The target was a STAS domain-containing protein from Pseudomonadota, possibly a single domain of a longer chain. Its binding site lay across helices, where hydrophobic side chains mixed with serines and positively charged residues.

Target sequence: MNDLGDRIEVAGAMTLAAAKALLAEGKTFLARADAVFDLAGVTDVDSSGLAVVFGWQREAKRLGKNIRIANPPHNLRSLADVYGVSELLPF

The starting design, an 89-residue helical minibinder: DLLEELLKGLSKEQKKYVEKELEEFFDEIYETAKKKGKELNDDDFEFVLLAGEGYAFHLIEIAKGGSSKKARKVPENFKAKAFFYLFNN

The predicted pose of the binder on its target:
């Protein structure tokens, strides 16, 4: 993940294989500041990718930080709709 | 909190199925860690929670009508991946 100052660039897969690292990295950014996670470069999403977004949101709430998701991939939005949790996400 | 929200839309039977499968999932992880002598650190516990949430998403799909042989393979494959990443990484 890359800190671009006004947003944090996320690229590649948001899947179970990457989930632990994505969660940990996102938490380090949230520890320092409010965060906008830019998902424009995300190429693959599974159910654990959605759980990562909720994990970042839980950490932001714990720290009193603001979180936003920019450019959520269509398949991430589709998963959220299928599971009925779109209203809970920081899109 | 997320699991509570996911379960709100389920019938009593659907909820029982998801909760039973989640309980078994977590029990199997902890028993496997014990058998292998693996000490789970804080990052491991966080992964277990995240994997459990991902598994629950799939279990809800099964509970709502994904009873086909192919549909049941999705949560089984997800569980296998979770075990692999926890115990072989």
């Amino acid at each position: 993940m890359n800190d671009l100052g006004d947003r944090i660039e996320v690229a590649g897969a948001m899947t179970l294989a990457a989930a632990k690292a994505l969660l940990a990295e996102g938490k380090t950014f949230l520890a320092r500041a409010d965060a906008v996670f830019d998902l424009a470069g995300v190429t693959d999403v599974d159910s654990s990718g959605l759980a990562v977004v909720f994990g970042w949101q839980r950490e932001a709430k714990r720290l009193g930080k603001n979180i936003r998701i920019a450019n959520p991939p269509h398949n991430l939005r589709s998963l959220a709709d299928v599971y009925g949790v779109s209203e809970l996400l920081p899109f | 909190d997320l699991l509570e929200e996911l379960l709100k839309g389920l019938s009593k039977e659907q909820k029982k199925y998801v909760e039973k499968e989640l309980e078994e999932f977590f029990d199997e992880i902890y028993e496997t860690a014990k058998k292998k002598g693996k000490e789970l650190n804080d990052d491991d516990f966080e992964f277990v929670l995240l994997a459990g949430e991902g598994y629950a998403f799939h279990l809800i799909e099964i509970a709502k009508g994904g009873s086909s042989k192919k549909a049941r393979k999705v949560p089984e494959n997800f569980k296998a991946k979770a075990f692999f990443y926890l115990f072989n990484n």

All structures and binding effects here were computed, and only experiments could confirm them.

## Variant 1: positions 50 and 82

The complex with L to R at position 50 and A to V at position 82 was predicted to be far weaker than the starting one. Binder L50 had nestled among target A19, L23, S48, A51 and V52, while A82 only grazed target L16. No reliable pose emerged. Burying a charge in that greasy pocket was the likely problem, though the swaps were not separated.

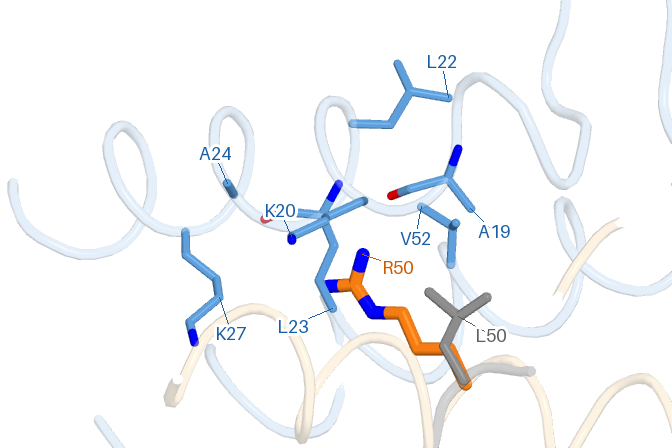
L to R at position 50, overlaid on the earlier pose near target A19, L23 and V52, with the old side chain gray, the new one orange and target residues blue. In every panel, a dashed line is a polar contact in that particular model; some don't hold up in repeat predictions, and the text doesn't count them.

## Variant 2: position 5

Here E to K at position 5 kept predicted binding about steady. Both side chains rested against target L88 from the first helix, suggesting that their carbon stems mattered more than their charges.

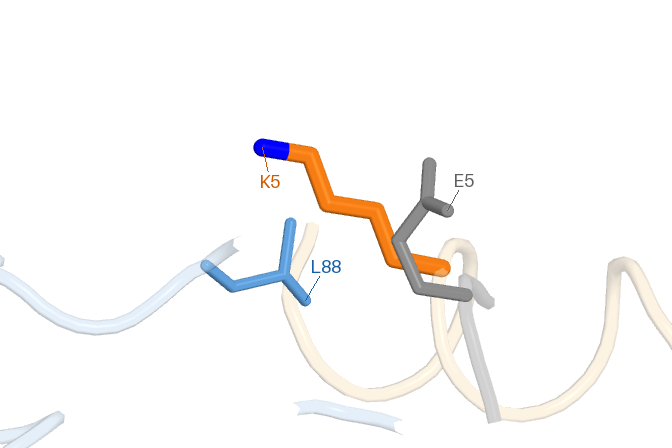
E to K at position 5, beside target L88.

## Variant 3: position 50

Swapping L to F at position 50 was expected to lower affinity. The variant's placement was uncertain. Phenylalanine is hydrophobic too, but its broad, rigid ring may have fitted the pocket less well than leucine.

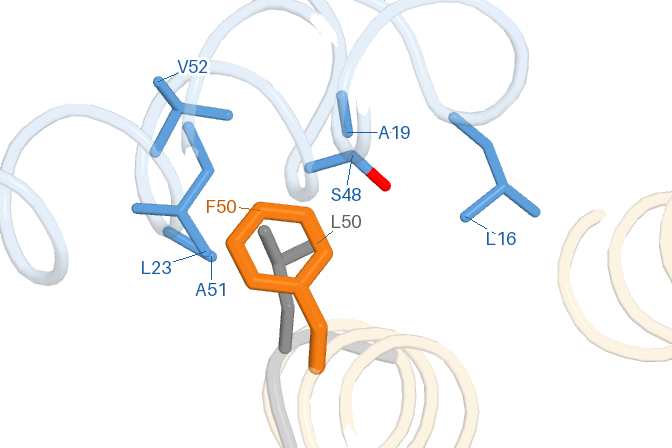
L to F at position 50, among target A19, L23, A51 and V52.

## Variant 4: position 43

Next to the starting design, the variant with D to R at position 43 was predicted to bind far worse. D43, on the third helix, had only brushed target K20, and the variant had no dependable pose. Arginine may have been repelled by that lysine.

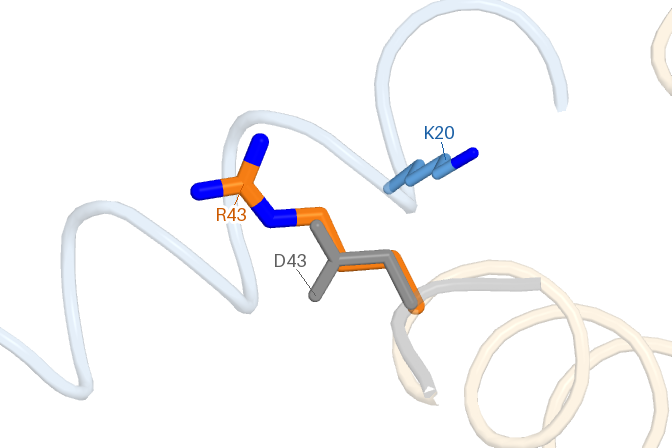
D to R at position 43, overlaid on the earlier pose near target K20.

## Variant 5: positions 49 and 78

The modelled complex with L to Q at position 49 and F to Y at position 78 held about as tightly as the original. Position 49 still skimmed target R58. On the fourth helix, Y78 kept the contact with target L16 and traded packing on target S48 for a hydrogen bond. Binder E46 also came near the like-charged target E59.

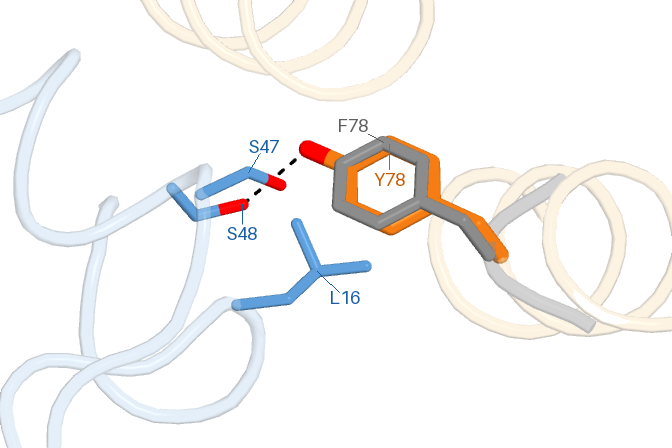
F to Y at position 78, with target L16, S47 and S48.

## Variant 6: positions 2, 5 and 44

Together, L to I at position 2, E to N at position 5 and D to V at position 44 lowered predicted binding. The original residues had packed against target F54 and L88 and formed a salt bridge with target K20, respectively. Valine cannot make that bridge, but with three swaps and no trustworthy pose, the cause stayed open.

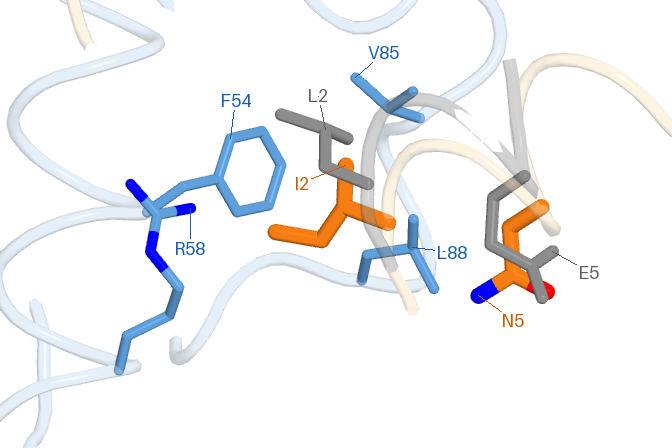
L to I at position 2 and E to N at position 5, near target F54 and L88.

## Variant 7: positions 6 and 78

Swapping L to R at position 6 and F to H at position 78 was expected to cut affinity sharply. L6 had leaned on target V85, and F78 on target L16 and S48. The variant could not be placed reliably. Both swaps made hydrophobic contact residues more polar, so either could have contributed.

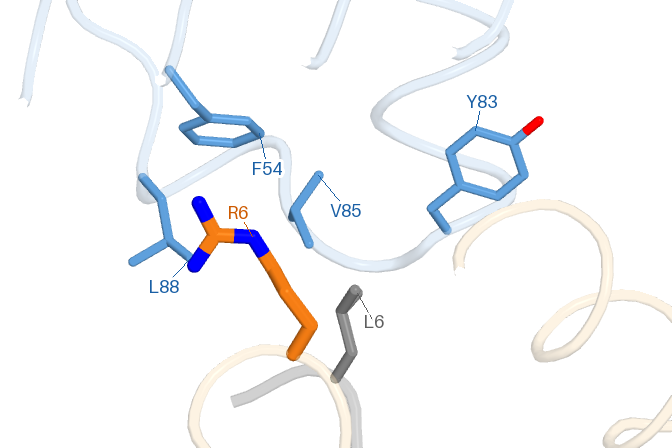
L to R at position 6, near target Y83, V85 and L88.

## Variant 8: positions 5, 49 and 53

Against the starting design, the variant with E to L at position 5, L to V at position 49 and E to A at position 53 was predicted to bind worse. Its pose was unresolved. E5 had touched target L88, L49 had grazed target R58, and E53 had formed a salt bridge with that arginine. Losing the bridge was one plausible cause.

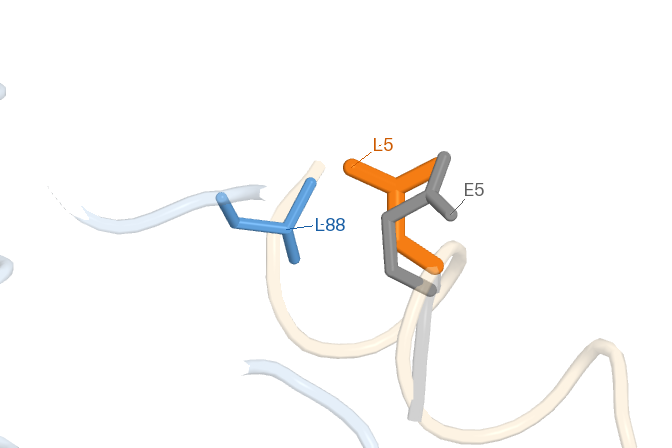
E to L at position 5, beside target L88.

## Variant 9: positions 43 and 57

The complex with D to A at position 43 and F to M at position 57 was predicted to be tighter than the original. A43 stayed marginal to target K20. M57 kept the packing on target S47, L50 and Y83, lost target A51, and added a backbone hydrogen bond with Y83. Binder L6 shifted from target V85 to Y83.

Flexible methionine may have settled in more easily, although neither swap was tested alone. Both were carried forward in the best design so far.

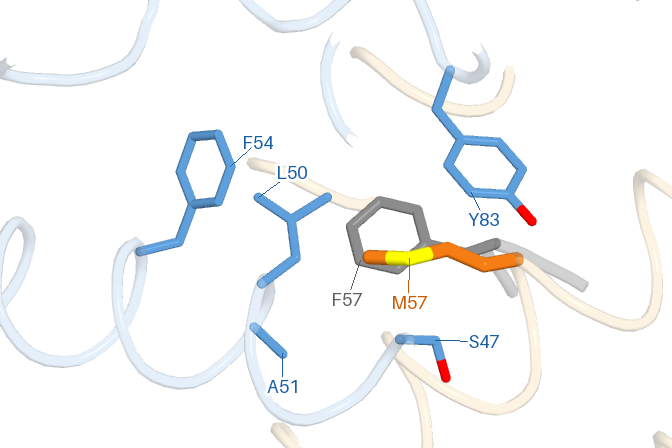
F to M at position 57, with target S47, L50, A51 and Y83.

## Variant 10: positions 49 and 50

Here L to I at position 49 and L to Q at position 50 lowered predicted binding steeply. No convincing pose was found. Position 49 had been peripheral, so a polar amide in the hydrophobic pocket was the likelier culprit.

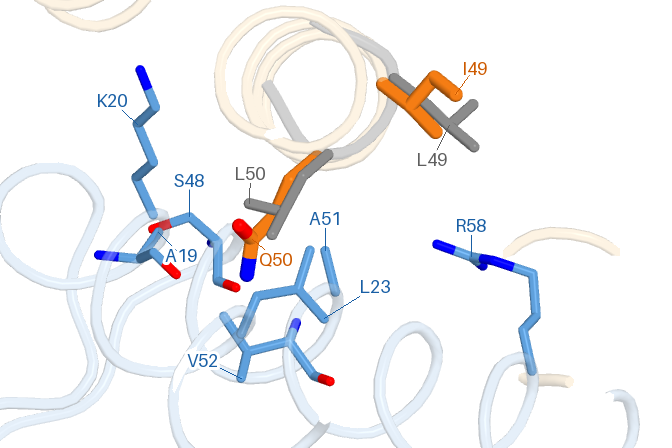
L to I at position 49 and L to Q at position 50, overlaid on the earlier pose near target L23, V52 and R58.

## Variant 11: position 78

On its own, F to Y at position 78 was expected to leave affinity essentially intact. The ring again stayed on target L16 and exchanged packing on target S48 for a hydrogen bond, apparently an even trade.

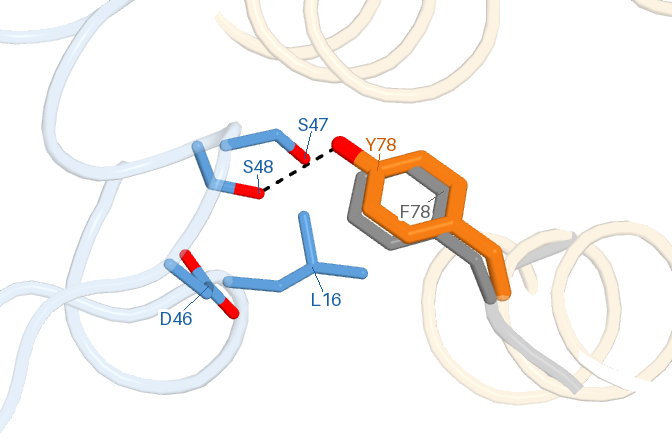
F to Y at position 78, near target L16, D46 and S48.

## Variant 12: position 64

Next to the best design so far, the variant with K to N at position 64 was predicted to bind worse. Lysine had just reached target V82, whereas the shorter asparagine made no lasting contact. Binder M57 also lost its backbone hydrogen bond with target Y83, hinting that K64 helped to seat this end of the helix.

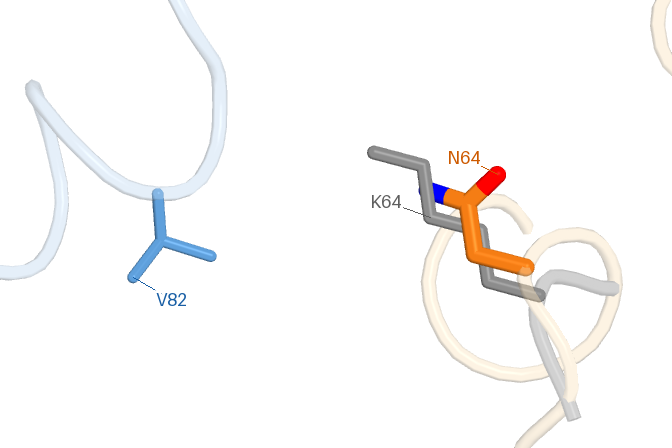
K to N at position 64, near target V82.

## Variant 13: positions 43, 57 and 85

The modelled complex with A to E at position 43, M to L at position 57 and Y to L at position 85 was weaker than that of the best design so far. E43 still only skirted target K20, and L85 kept the contacts with target L16 and A17. L57 retained its packing but lacked the backbone hydrogen bond with target Y83. Binder L6 also left Y83, and binder L50 left target S48. A looser hold on Y83 may have mattered.

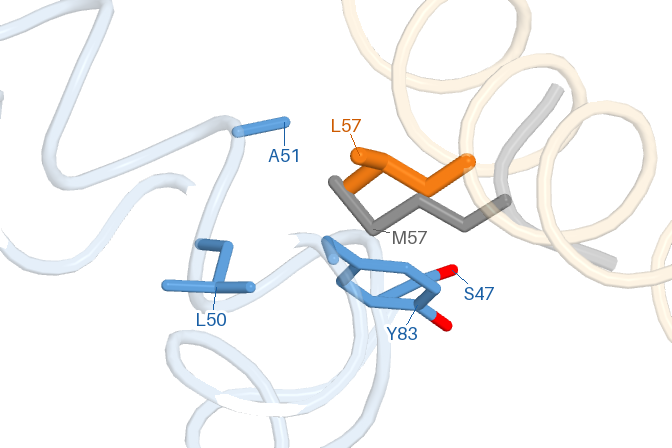
M to L at position 57, with target S47, L50 and Y83.

## Variant 14: position 61

Here E to Q at position 61 raised predicted binding. Both residues packed against target Y83, so the contacts did not explain the gain. A neutral amide may be cheaper to shield from water beside an aromatic ring. This variant became the best design so far.

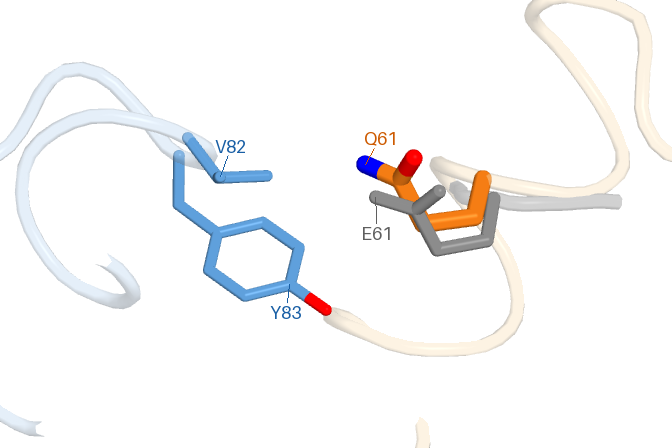
E to Q at position 61, beside target V82 and Y83.

## Variant 15: positions 4, 46 and 54

Swapping E to D at position 4, E to D at position 46 and G to A at position 54 was expected to raise affinity. Position 4 stayed off the interface. D46 kept the salt bridge with target K27 and added packing on it and target L23. A54 replaced glycine's backbone hydrogen bond to target S47 with packing on S47 and S48.

Elsewhere, binder L49 packed on target R58, while I60 packed on target Y83 and Q61 hydrogen-bonded to it. Binder H58 stopped packing on S47, as did L50 and F78 on S48. Alanine may have filled a small gap and steadied the helix, but no swap could be credited alone. All three were kept.

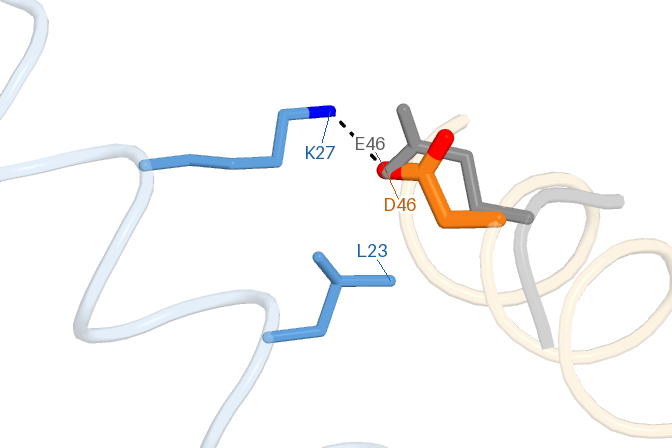
E to D at position 46, with target L23 and K27.

## Variant 16: positions 54, 78 and 81

Compared with the best design so far, the variant with A to Y at position 54, F to H at position 78 and K to A at position 81 was predicted to bind far worse. Y54 extended to target L16, H78 lost that contact, and position 81 still only grazed it. Binder L2 and E53 gained target A51, but binder L50 lost target L23 and M57 lost target L50. The bulky tyrosine may have pushed the helix out of place.

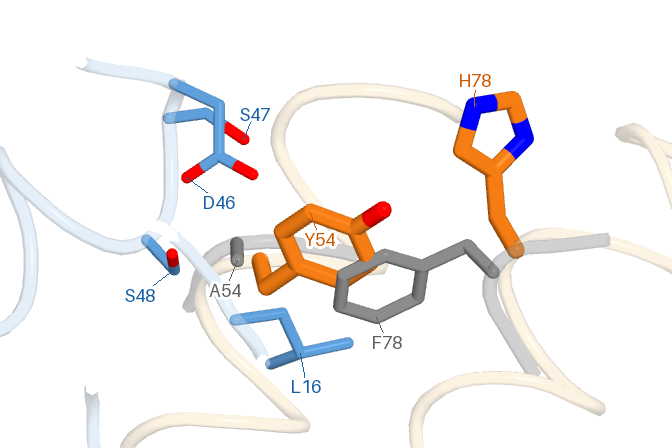
A to Y at position 54 and F to H at position 78, near target L16, S47 and S48.

## Variant 17: positions 50, 60 and 74

The complex with L to R at position 50, I to T at position 60 and V to L at position 74 was predicted to be far weaker than that of the best design so far. Its geometry was uncertain. I60 had packed on target Y83, while V74 sat in a loop without steady target contact. Arginine in the pocket was again the leading suspect.

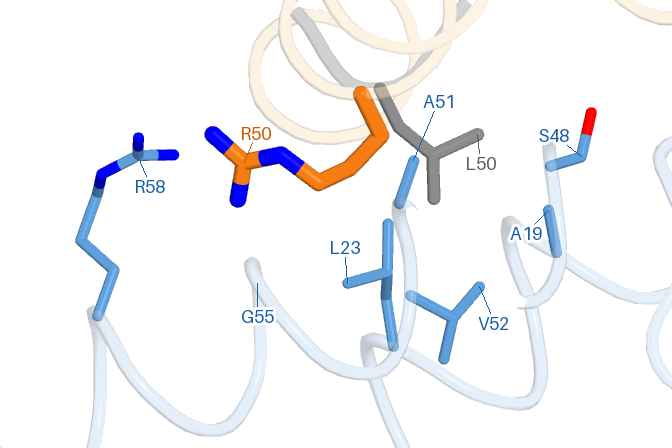
L to R at position 50, among target A19, L23, A51 and V52.

## Variant 18: position 85

Here Y to E at position 85 left predicted binding roughly unchanged. Glutamate kept target A17 but lost L16, and binder I60 and Q61 lost their packing and hydrogen bond with target Y83. Those contacts seemed individually dispensable, and the swap was not kept.

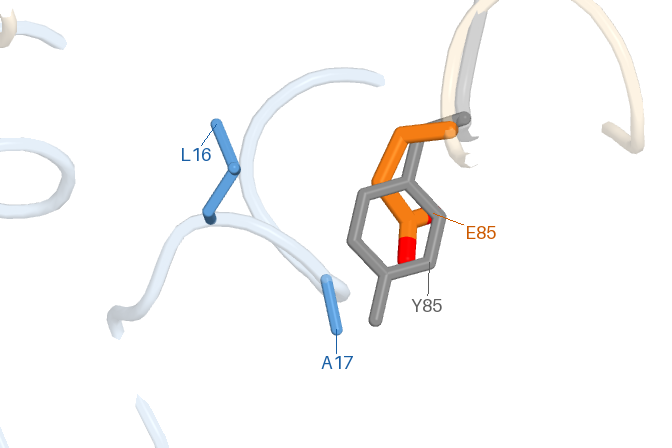
Y to E at position 85, beside target L16 and A17.

## What the predictions favored

Variant 15 was the best overall, with a confidently modelled interface and far better predicted binding than the start. It carried D4, A43, D46, A54, M57 and Q61.

Final sequence: DLLDELLKGLSKEQKKYVEKELEEFFDEIYETAKKKGKELNDADFDFVLLAGEAYAMHLIQIAKGGSSKKARKVPENFKAKAFFYLFNN

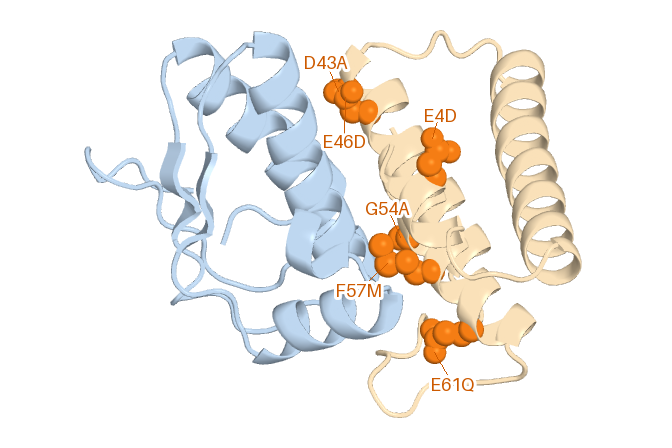
The final complex, with the target pale blue, the binder pale orange and the changed side chains as orange spheres.

The predictions favored a third helix anchored by leucine at position 50, in the pocket of target A19, L23, A51 and V52. Around it, the best design had a small residue at 54 against target S47 and S48, flexible methionine at 57 and neutral glutamine at 61 against target Y83, and lysine at 64. Acidic residues at 44, 46 and 53 paired with target K20, K27 and R58. Hydrophobic L2, L6, F47 and F78 covered target F54, Y83 and L16. Position 78 also accepted tyrosine, and positions 5 and 85 tolerated changes in charge.

The predictions argued against arginine at 43, asparagine at 64, and charged, polar or aromatic replacements at 50. Less certainly, because the swaps came in groups, they disfavored bulk at 54, arginine at 6, histidine at 78 and removing the salt bridges.